Engineer: The target is an ArsR family DNA-binding transcriptional regulator from Rhodobacterales.

Target sequence: MTTRIDTAPEDTETDAVFAALAHTSRRRMLDHVRDTPGITVGALAAKFDTSRITVLNHLSVLTDAGLILSEKDGRTRKLFLNAAPMHAIQRRWIDAYGAYWAEQTLTLKDLAEAAFYSSNKDQTS

Starting nanobody, numbered sequentially along the chain: QVQLVESGGGVVQTGDSLMLSCTVSGHDFDDYRLGWFRQTPRKQREFVAAITSILRRTIYGNSVKGRFTVSRDNAKNMVYLRMNSLKPEDTAVYFCAVIIGVGFDFDENDPEYYWGQGTQVTVSS

Structure prediction before any mutation:
């Protein structure tokens, strides 16, 4: 049984990731969390010109999609990027795209070789 | 400021179905986690059901799982609770809420949530 190296996540989880990424503020929140692992919810909220509640709702979308992990530390929450959902998307479409190109190249090679042998056989006859 | 208005409560008989509705004001409805809680005079407020923003994932309290369904209509800024197979134990004031926070530890008394005023559901024998 082949290892599931190119296995994609469940479609429901994949839909959540794309929907979560389809918002400018949420992508900026991901950038901040990537750049400052362990950033608190309060520190992250201070970087945006919207209400604290709006930021918390965006963060809940990101955590629900599995893109951000939160860790409660006393009276604060620390935020960390979860790369696994994005890695699954990369494997499914970006890595598979490379495999698709490699297969197309081998197919063209096989067709060219078959045509060469057929042509030589006809001529020697 | 966010306002929530519940409707659809009433008196029904054991085994009946009832649908509660909640209208939520504001421009950010699509990003909200939304939930239903209930309270009797003898008990603290109890979590009933929640629905997340993007994929509308649903979470249910153990006492209502399989009987109640939470849903949302983002075009109308509404969240619903369909209650089937009602029992006398379901008699309570039902509150809808905007659930603030990034965890799934739904705090029944969190003052940061936006709370509705509640609607009475009475299930008679």
């Amino acid at each position: 049984m082949t290892t599931r190296i190119d296995t994609a996540p469940e479609d429901t989880e994949t839909d959540a990731v794309f929907a979560a990424l389809a918002h400018t503020s949420r992508r900026r929140m991901l950038d901040h969390v990537r750049d400052t692992p362990g950033i608190t919810v309060g520190a992250l909220a201070a970087k945006f010109d919207t209400s604290r509640i709006t930021v918390l709702n965006h963060l809940s979308v990101l955590t629900d999609a599995g893109l951000i992990l939160s860790e409660k530390d006393g009276r604060t929450r620390k935020l960390f990027l979860n790369a696994a959902p994005m890695h699954a998307i990369q494997r499914r479409w970006i890595d598979a795209y490379g495999a698709y190109w490699a297969e197309q190249t081998l197919t063209l090679k096989d067709l060219a070789e078959a045509a060469f042998y057929s042509s030589n056989k006809d001529q020697t006859s | 400021q966010v306002q929530l208005v519940e409707s659809g409560g009433g008196v029904v008989q054991t085994g009946d179905s009832l649908m509660l509705s909640c209208t939520v004001s504001g421009h950010d409805f699509d990003d909200y986690r939304l939930g239903w809680f209930r309270q009797t005079p003898r008990k603290q407020r109890e979590f009933v059901a929640a629905i997340t923003s993007i994929l509308r994932r649903t979470i249910y309290g153990n006492s209502v799982k399989g009987r109640f369904t939470v849903s949302r209509d983002n075009a109308k800024n509404m969240v619903y609770l369909r209650m089937n197979s009602l029992k006398p134990e379901d008699t309570a004031v039902y509150f809808c809420a905007v659930i603030i926070g990034v965890g799934f530890d739904f705090d029944e008394n969190d003052p940061e949530y936006y709370w509705g005023q509640g609607t009475q559901v009475t299930v008679s024998s």

Analyst: All structures and effects discussed here are predictions from a structural model, plausible but unconfirmed by measurement.

Engineer: The first trial is F104->Y, in the binder's CDR3. What happens?

Analyst: Predicted affinity increases. The phenylalanine rests against the target's D64, while tyrosine forms a hydrogen bond to it. Adding a hydroxyl to the ring gives that carboxylate a polar partner, which probably suits it better. The binder's D31 and I54 also gain contacts with the target's V61 and A16, respectively. Y104 becomes part of the baseline.

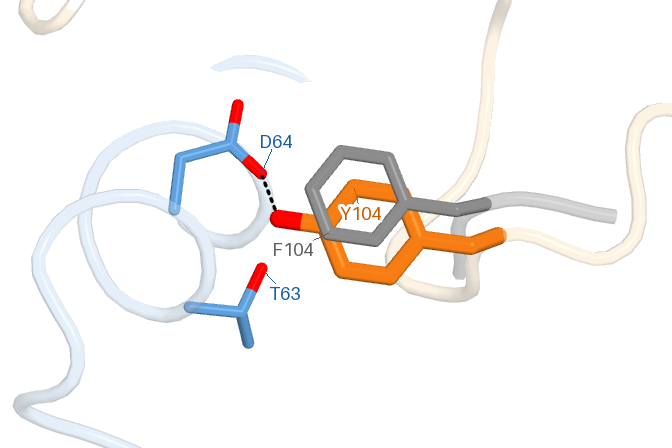
F104->Y beside the target's T63 and D64, with the old side chain in gray, the new one in orange and target residues in blue. In every panel, a dashed line is a polar contact in that particular model; the description keeps to bonds found in a majority of the models.

Engineer: What about T52->K, in CDR2?

Analyst: It is expected to reduce affinity, so T52 stays. Lysine lies against the target's D64 as threonine does, but forms no salt bridge despite the opposite charges. Meanwhile the binder's I54 loses contact with the target's A20, and its D105 loses a salt bridge to the target's K72. The longer side chain may disturb how the loops sit.

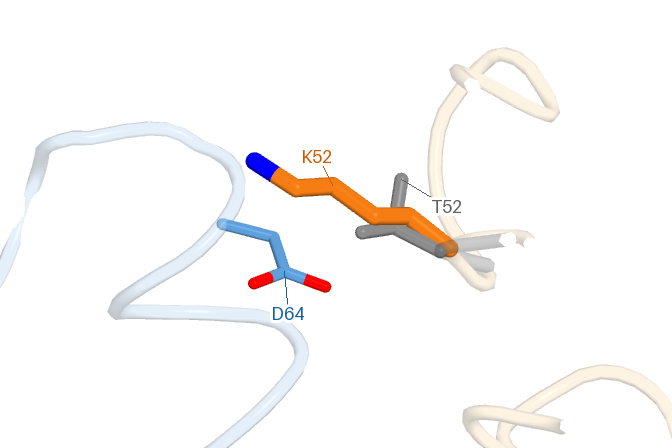
T52->K next to the target's D64.

Engineer: How does R33->K, in CDR1, compare with the baseline?

Analyst: Predicted affinity is about the same. Arginine contacts the target's S60 and forms a salt bridge with D64, whereas lysine only grazes S60. However, the binder's T52 and the backbone of its L55 gain hydrogen bonds to D64, which may make up for the lost bridge. The baseline keeps R33.

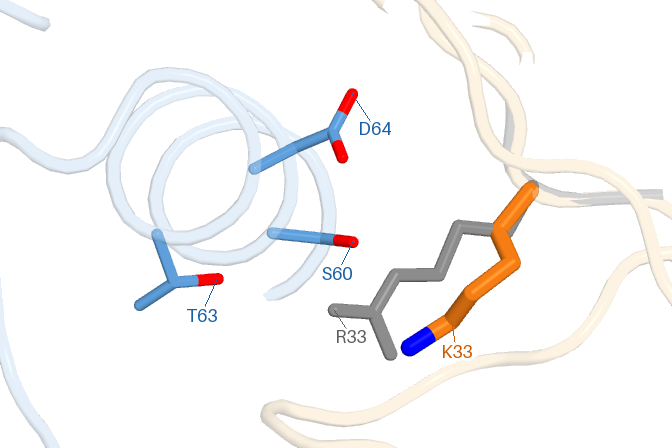
R33->K with the target's S60, T63 and D64.

Engineer: And R33->S at the same position?

Analyst: That mutation is computed to be unfavorable and is dropped. The model cannot place this binder reliably, so there are no new contacts to compare. Since lysine gives up the salt bridge to the target's D64 at no clear cost, serine's problem may be its lack of length or positive charge.

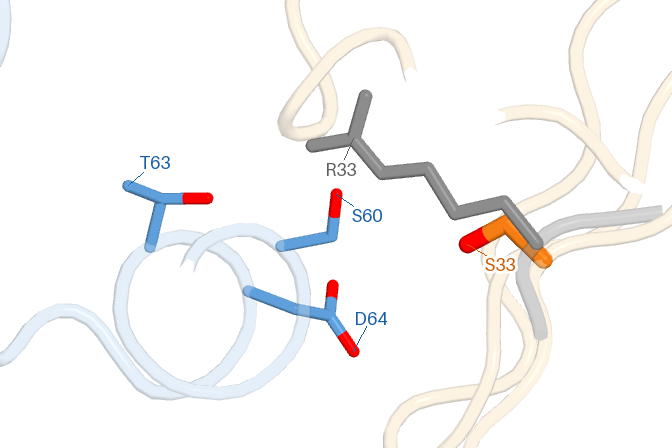
R33->S with the target's S60, T63 and D64.

Engineer: What does R57->K + V102->Q do, in CDR2 and CDR3?

Analyst: Predicted affinity is far lower, and neither mutation is kept. In the baseline, the binder's R57 has no lasting contact with the target, while V102 sits against the target's L59 and R77. Putting a longer, polar side chain beside that leucine seems the likelier cause. But the variant has no dependable bound structure, and the trial does not separate the mutations.

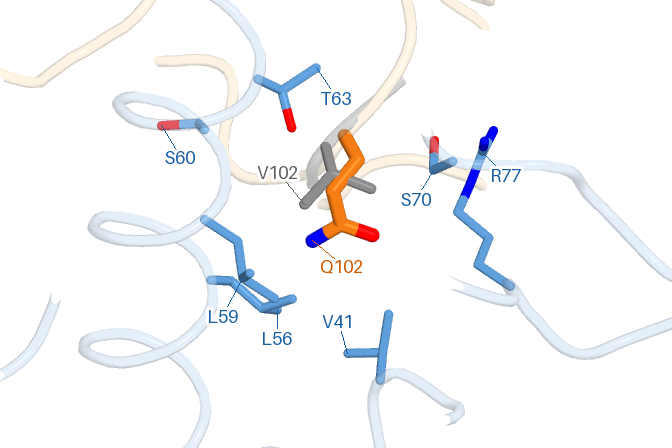
V102->Q among the target's V41, L56, L59, S60, T63, S70 and R77.

Engineer: How does R33->N + V102->S fare, pairing CDR1 with CDR3?

Analyst: Predicted affinity decreases sharply, so the baseline stands. Asparagine lacks the reach and charge that arginine brings to the target's S60 and D64, and serine offers less nonpolar surface than valine to the target's L59 and R77. Either loss could matter, and the modelled complex is too uncertain to say which.

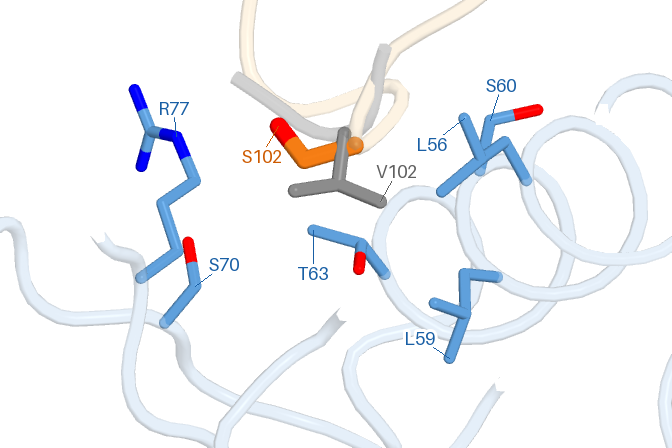
V102->S among the target's L56, L59, S60, T63, S70 and R77.

Engineer: What about histidines in those same loops, R33->H + Y104->H?

Analyst: The pair is expected to reduce affinity greatly and is discarded. Both original residues engage the target's D64, R33 by a salt bridge and Y104 by a hydrogen bond. Histidine is shorter than either and mostly neutral, so it may serve that carboxylate poorly. This is an inference, since no convincing binding arrangement emerges.

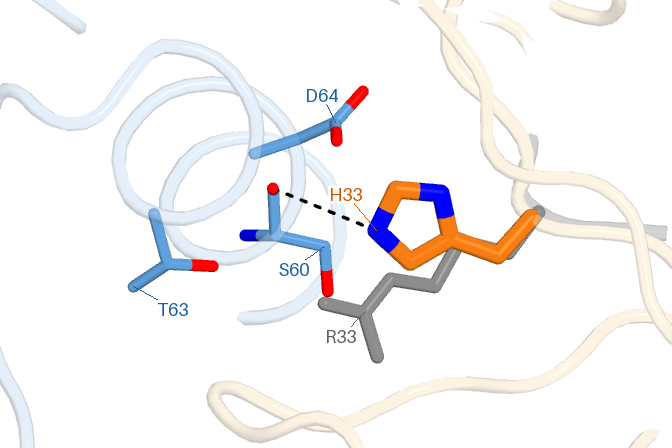
R33->H near the target's S60, T63 and D64.

Engineer: What is the result of I100->P, in CDR3?

Analyst: Predicted affinity is higher. Isoleucine touches the target's L56, and proline touches both L56 and N57. Its ring also restricts the backbone, which may hold the loop in a suitable shape against that helix.

The target's D64 changes partners as well. It loses the salt bridge from the binder's R33 and the hydrogen bond from Y104, but gains hydrogen bonds from T52 and the backbones of S53 and I54 in CDR2. R33 also leaves the target's S60. The benefit may therefore extend beyond the proline's own contacts. P100 joins the baseline.

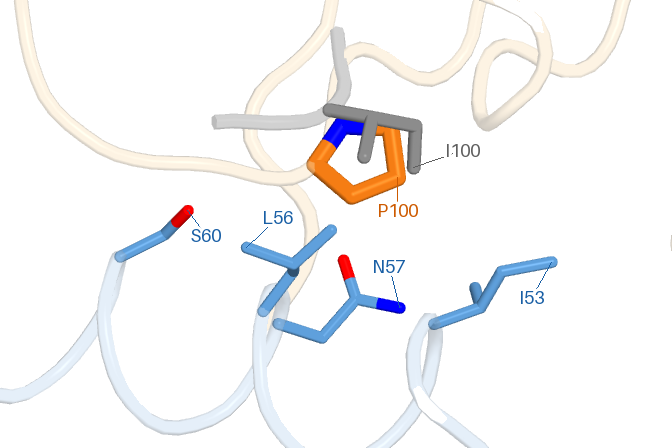
I100->P against the target's I53, L56, N57 and S60.

Engineer: In CDR2, what does S53->R do?

Analyst: It is computed to be strongly unfavorable, and S53 is retained. The serine's backbone donates a hydrogen bond to the target's D64, so the loop lies close to the surface here. Arginine would complement the charge, but its bulk may prevent such a close approach. The variant cannot be positioned well enough to check that.

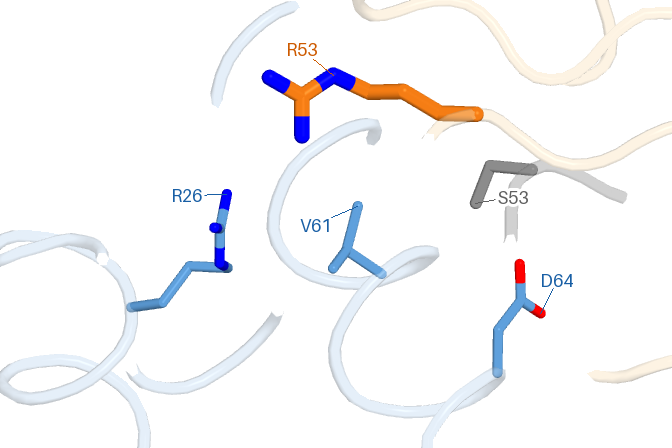
S53->R near the target's R26, V61 and D64.

Engineer: Next is L55->G + E112->D, in CDR2 and CDR3. How does it compare?

Analyst: Together they are expected to enhance affinity, and both enter the baseline. Glycine gives up leucine's contacts with the target's T12, A16 and D64, including a backbone hydrogen bond to D64. The shorter aspartate keeps the salt bridge to the target's R52 and the contact with L56, but no longer reaches I53.

Elsewhere, the binder's R33 regains the target's S60 and its salt bridge to D64, and the binder's I54 picks up the target's A19. The hydrogen bonds to D64 from binder positions 52 to 54 disappear. Glycine may let CDR2 settle differently, but these exchanges do not clearly explain the gain, and neither mutation can be credited alone.

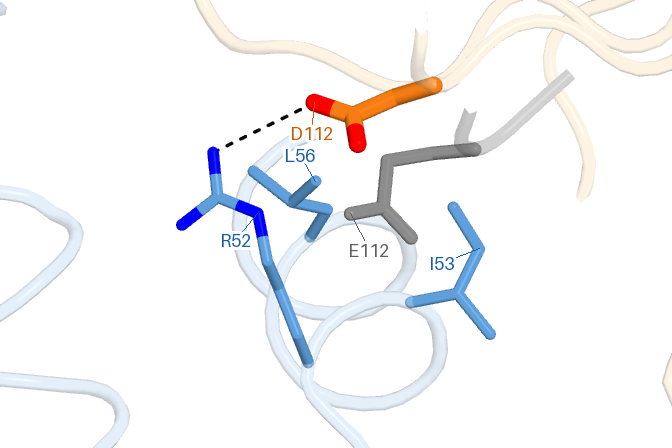
E112->D beside the target's R52, I53 and L56.

Engineer: What happens with Y32->F, in CDR1?

Analyst: Predicted affinity is essentially unchanged. Either ring leans on the target's N57, suggesting that the hydroxyl adds little here. Y32 remains in the baseline.

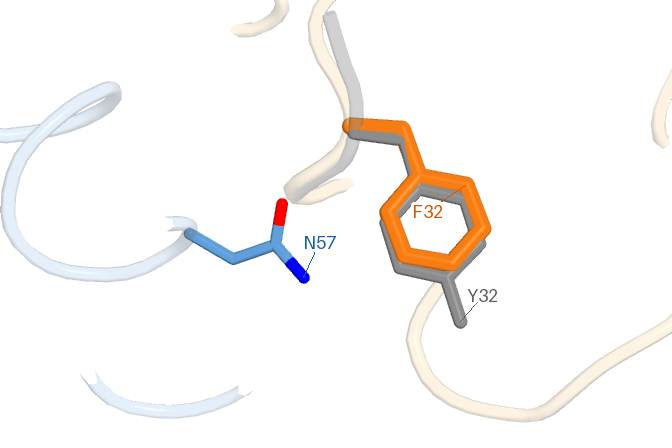
Y32->F against the target's N57.

Engineer: And I54->V + G103->S, in CDR2 and CDR3?

Analyst: Predicted affinity increases, so both are carried forward. Isoleucine contacts the target's A16, A19, A20 and V61. The smaller valine keeps A16 and V61 and trades the others for D64 and A65. In CDR3, serine rests against the target's R77, which glycine only brushes.

The binder also shifts on the target. Its S53 gains backbone and side-chain hydrogen bonds to D64, and its R56 meets the target's T12. In exchange, its R33, Y104 and D105 lose their respective contacts with the target's S60, T63 and K72. A smaller hydrophobic residue may let CDR2 sit more snugly, though the serine could matter as much.

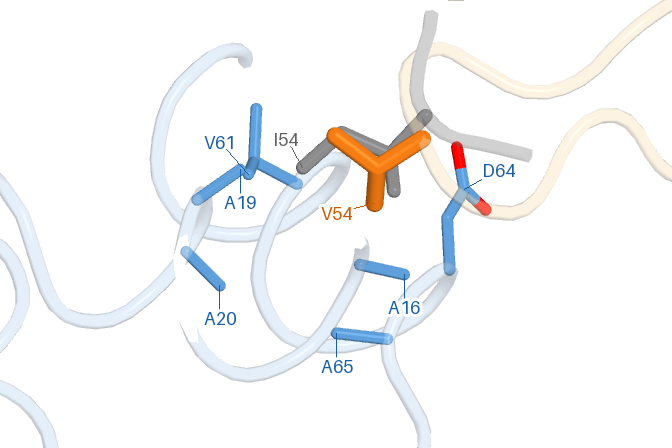
I54->V among the target's A16, A19, A20, V61, D64 and A65.

Engineer: How about the neighboring CDR3 mutations V102->S + S103->F?

Analyst: Predicted affinity is much lower, and the baseline is unchanged. By now V102 nestles among the target's V41, L59, S70, R77 and L79, with a backbone hydrogen bond to S70. Serine would fill that largely hydrophobic site poorly, and phenylalanine might crowd the target's R77 where S103 fits. With no trustworthy placement for the variant, both explanations are tentative.

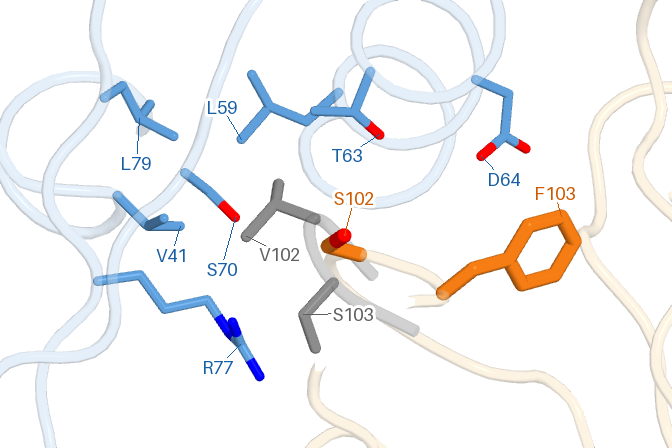
V102->S + S103->F with the target's V41, L59, T63, D64, S70, R77 and L79.

Engineer: What does T52->A + D112->E give, in CDR2 and CDR3?

Analyst: The combination is computed to be roughly neutral and is not adopted. Alanine touches the target's D64 as threonine does, and glutamate preserves both the salt bridge to the target's R52 and the contact with L56. The binder's R33 and S53 gain contacts with the target's S60 and V61, respectively, without a clear benefit.

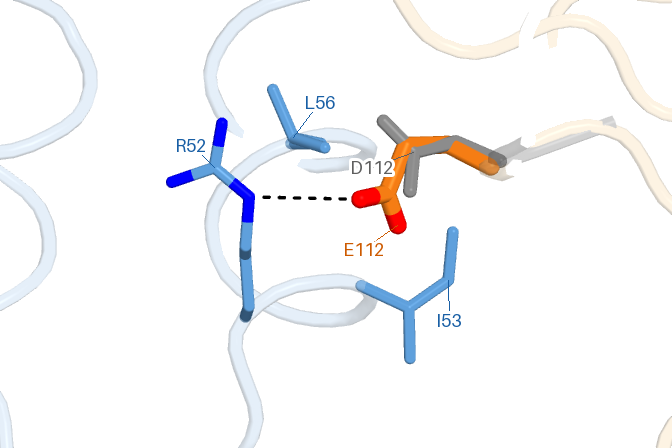
D112->E beside the target's R52, I53 and L56.

Engineer: What about D105->E, in CDR3?

Analyst: There is little change in predicted affinity, so D105 stays. Both acids form a salt bridge with the target's R77, whose flexible side chain can probably accommodate either length.

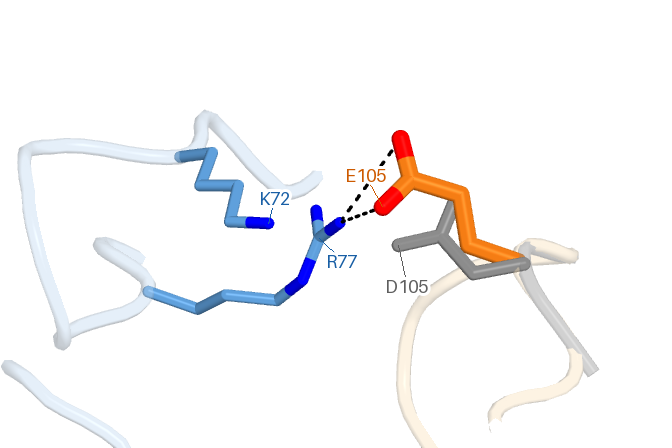
D105->E near the target's K72 and R77.

Engineer: Which design comes out best overall?

Analyst: The one carrying I54->V + L55->G + I100->P + G103->S + F104->Y + E112->D. Its predicted affinity is far higher than that of the starting nanobody, although confidence in the modelled interface is only moderate.

Final sequence: QVQLVESGGGVVQTGDSLMLSCTVSGHDFDDYRLGWFRQTPRKQREFVAAITSVGRRTIYGNSVKGRFTVSRDNAKNMVYLRMNSLKPEDTAVYFCAVIPGVSYDFDENDPDYYWGQGTQVTVSS

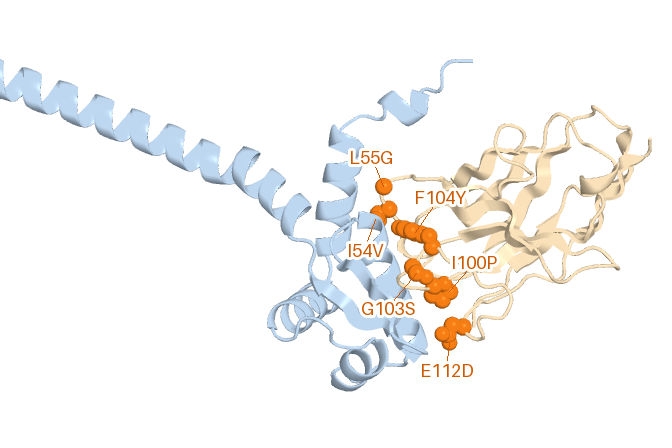
The whole final complex, with the target in pale blue, the binder in pale orange and the side chains that differ from the start as orange spheres.

Engineer: So what does this target want from a binder?

Analyst: The predictions favor surrounding the target's D64 with polar partners: a long, positive side chain at binder position 33, a small serine at 53 and tyrosine at 104. They also favor compact nonpolar residues on the binder, with V102 in the site lined by the target's V41, L59 and L79, P100 against the target's I53, L56 and N57, and V54 by the target's A16, V61 and A65. The binder's V54, G55, S103 and D112 are supported only as parts of pairs.

Acids at binder positions 105 and 112 meet the target's R77 and R52, and either aspartate or glutamate appears to serve. Likewise, tyrosine or phenylalanine at binder position 32 can cover the target's N57.

The predictions argue against serine at binder position 33, lysine at 52 and arginine at 53, so simply adding positive charge near D64 is not enough. They also disfavor histidines at 33 and 104 together. Every trial with a polar residue at 102 has far lower predicted affinity, though always alongside another mutation, which makes valine the best-supported choice there.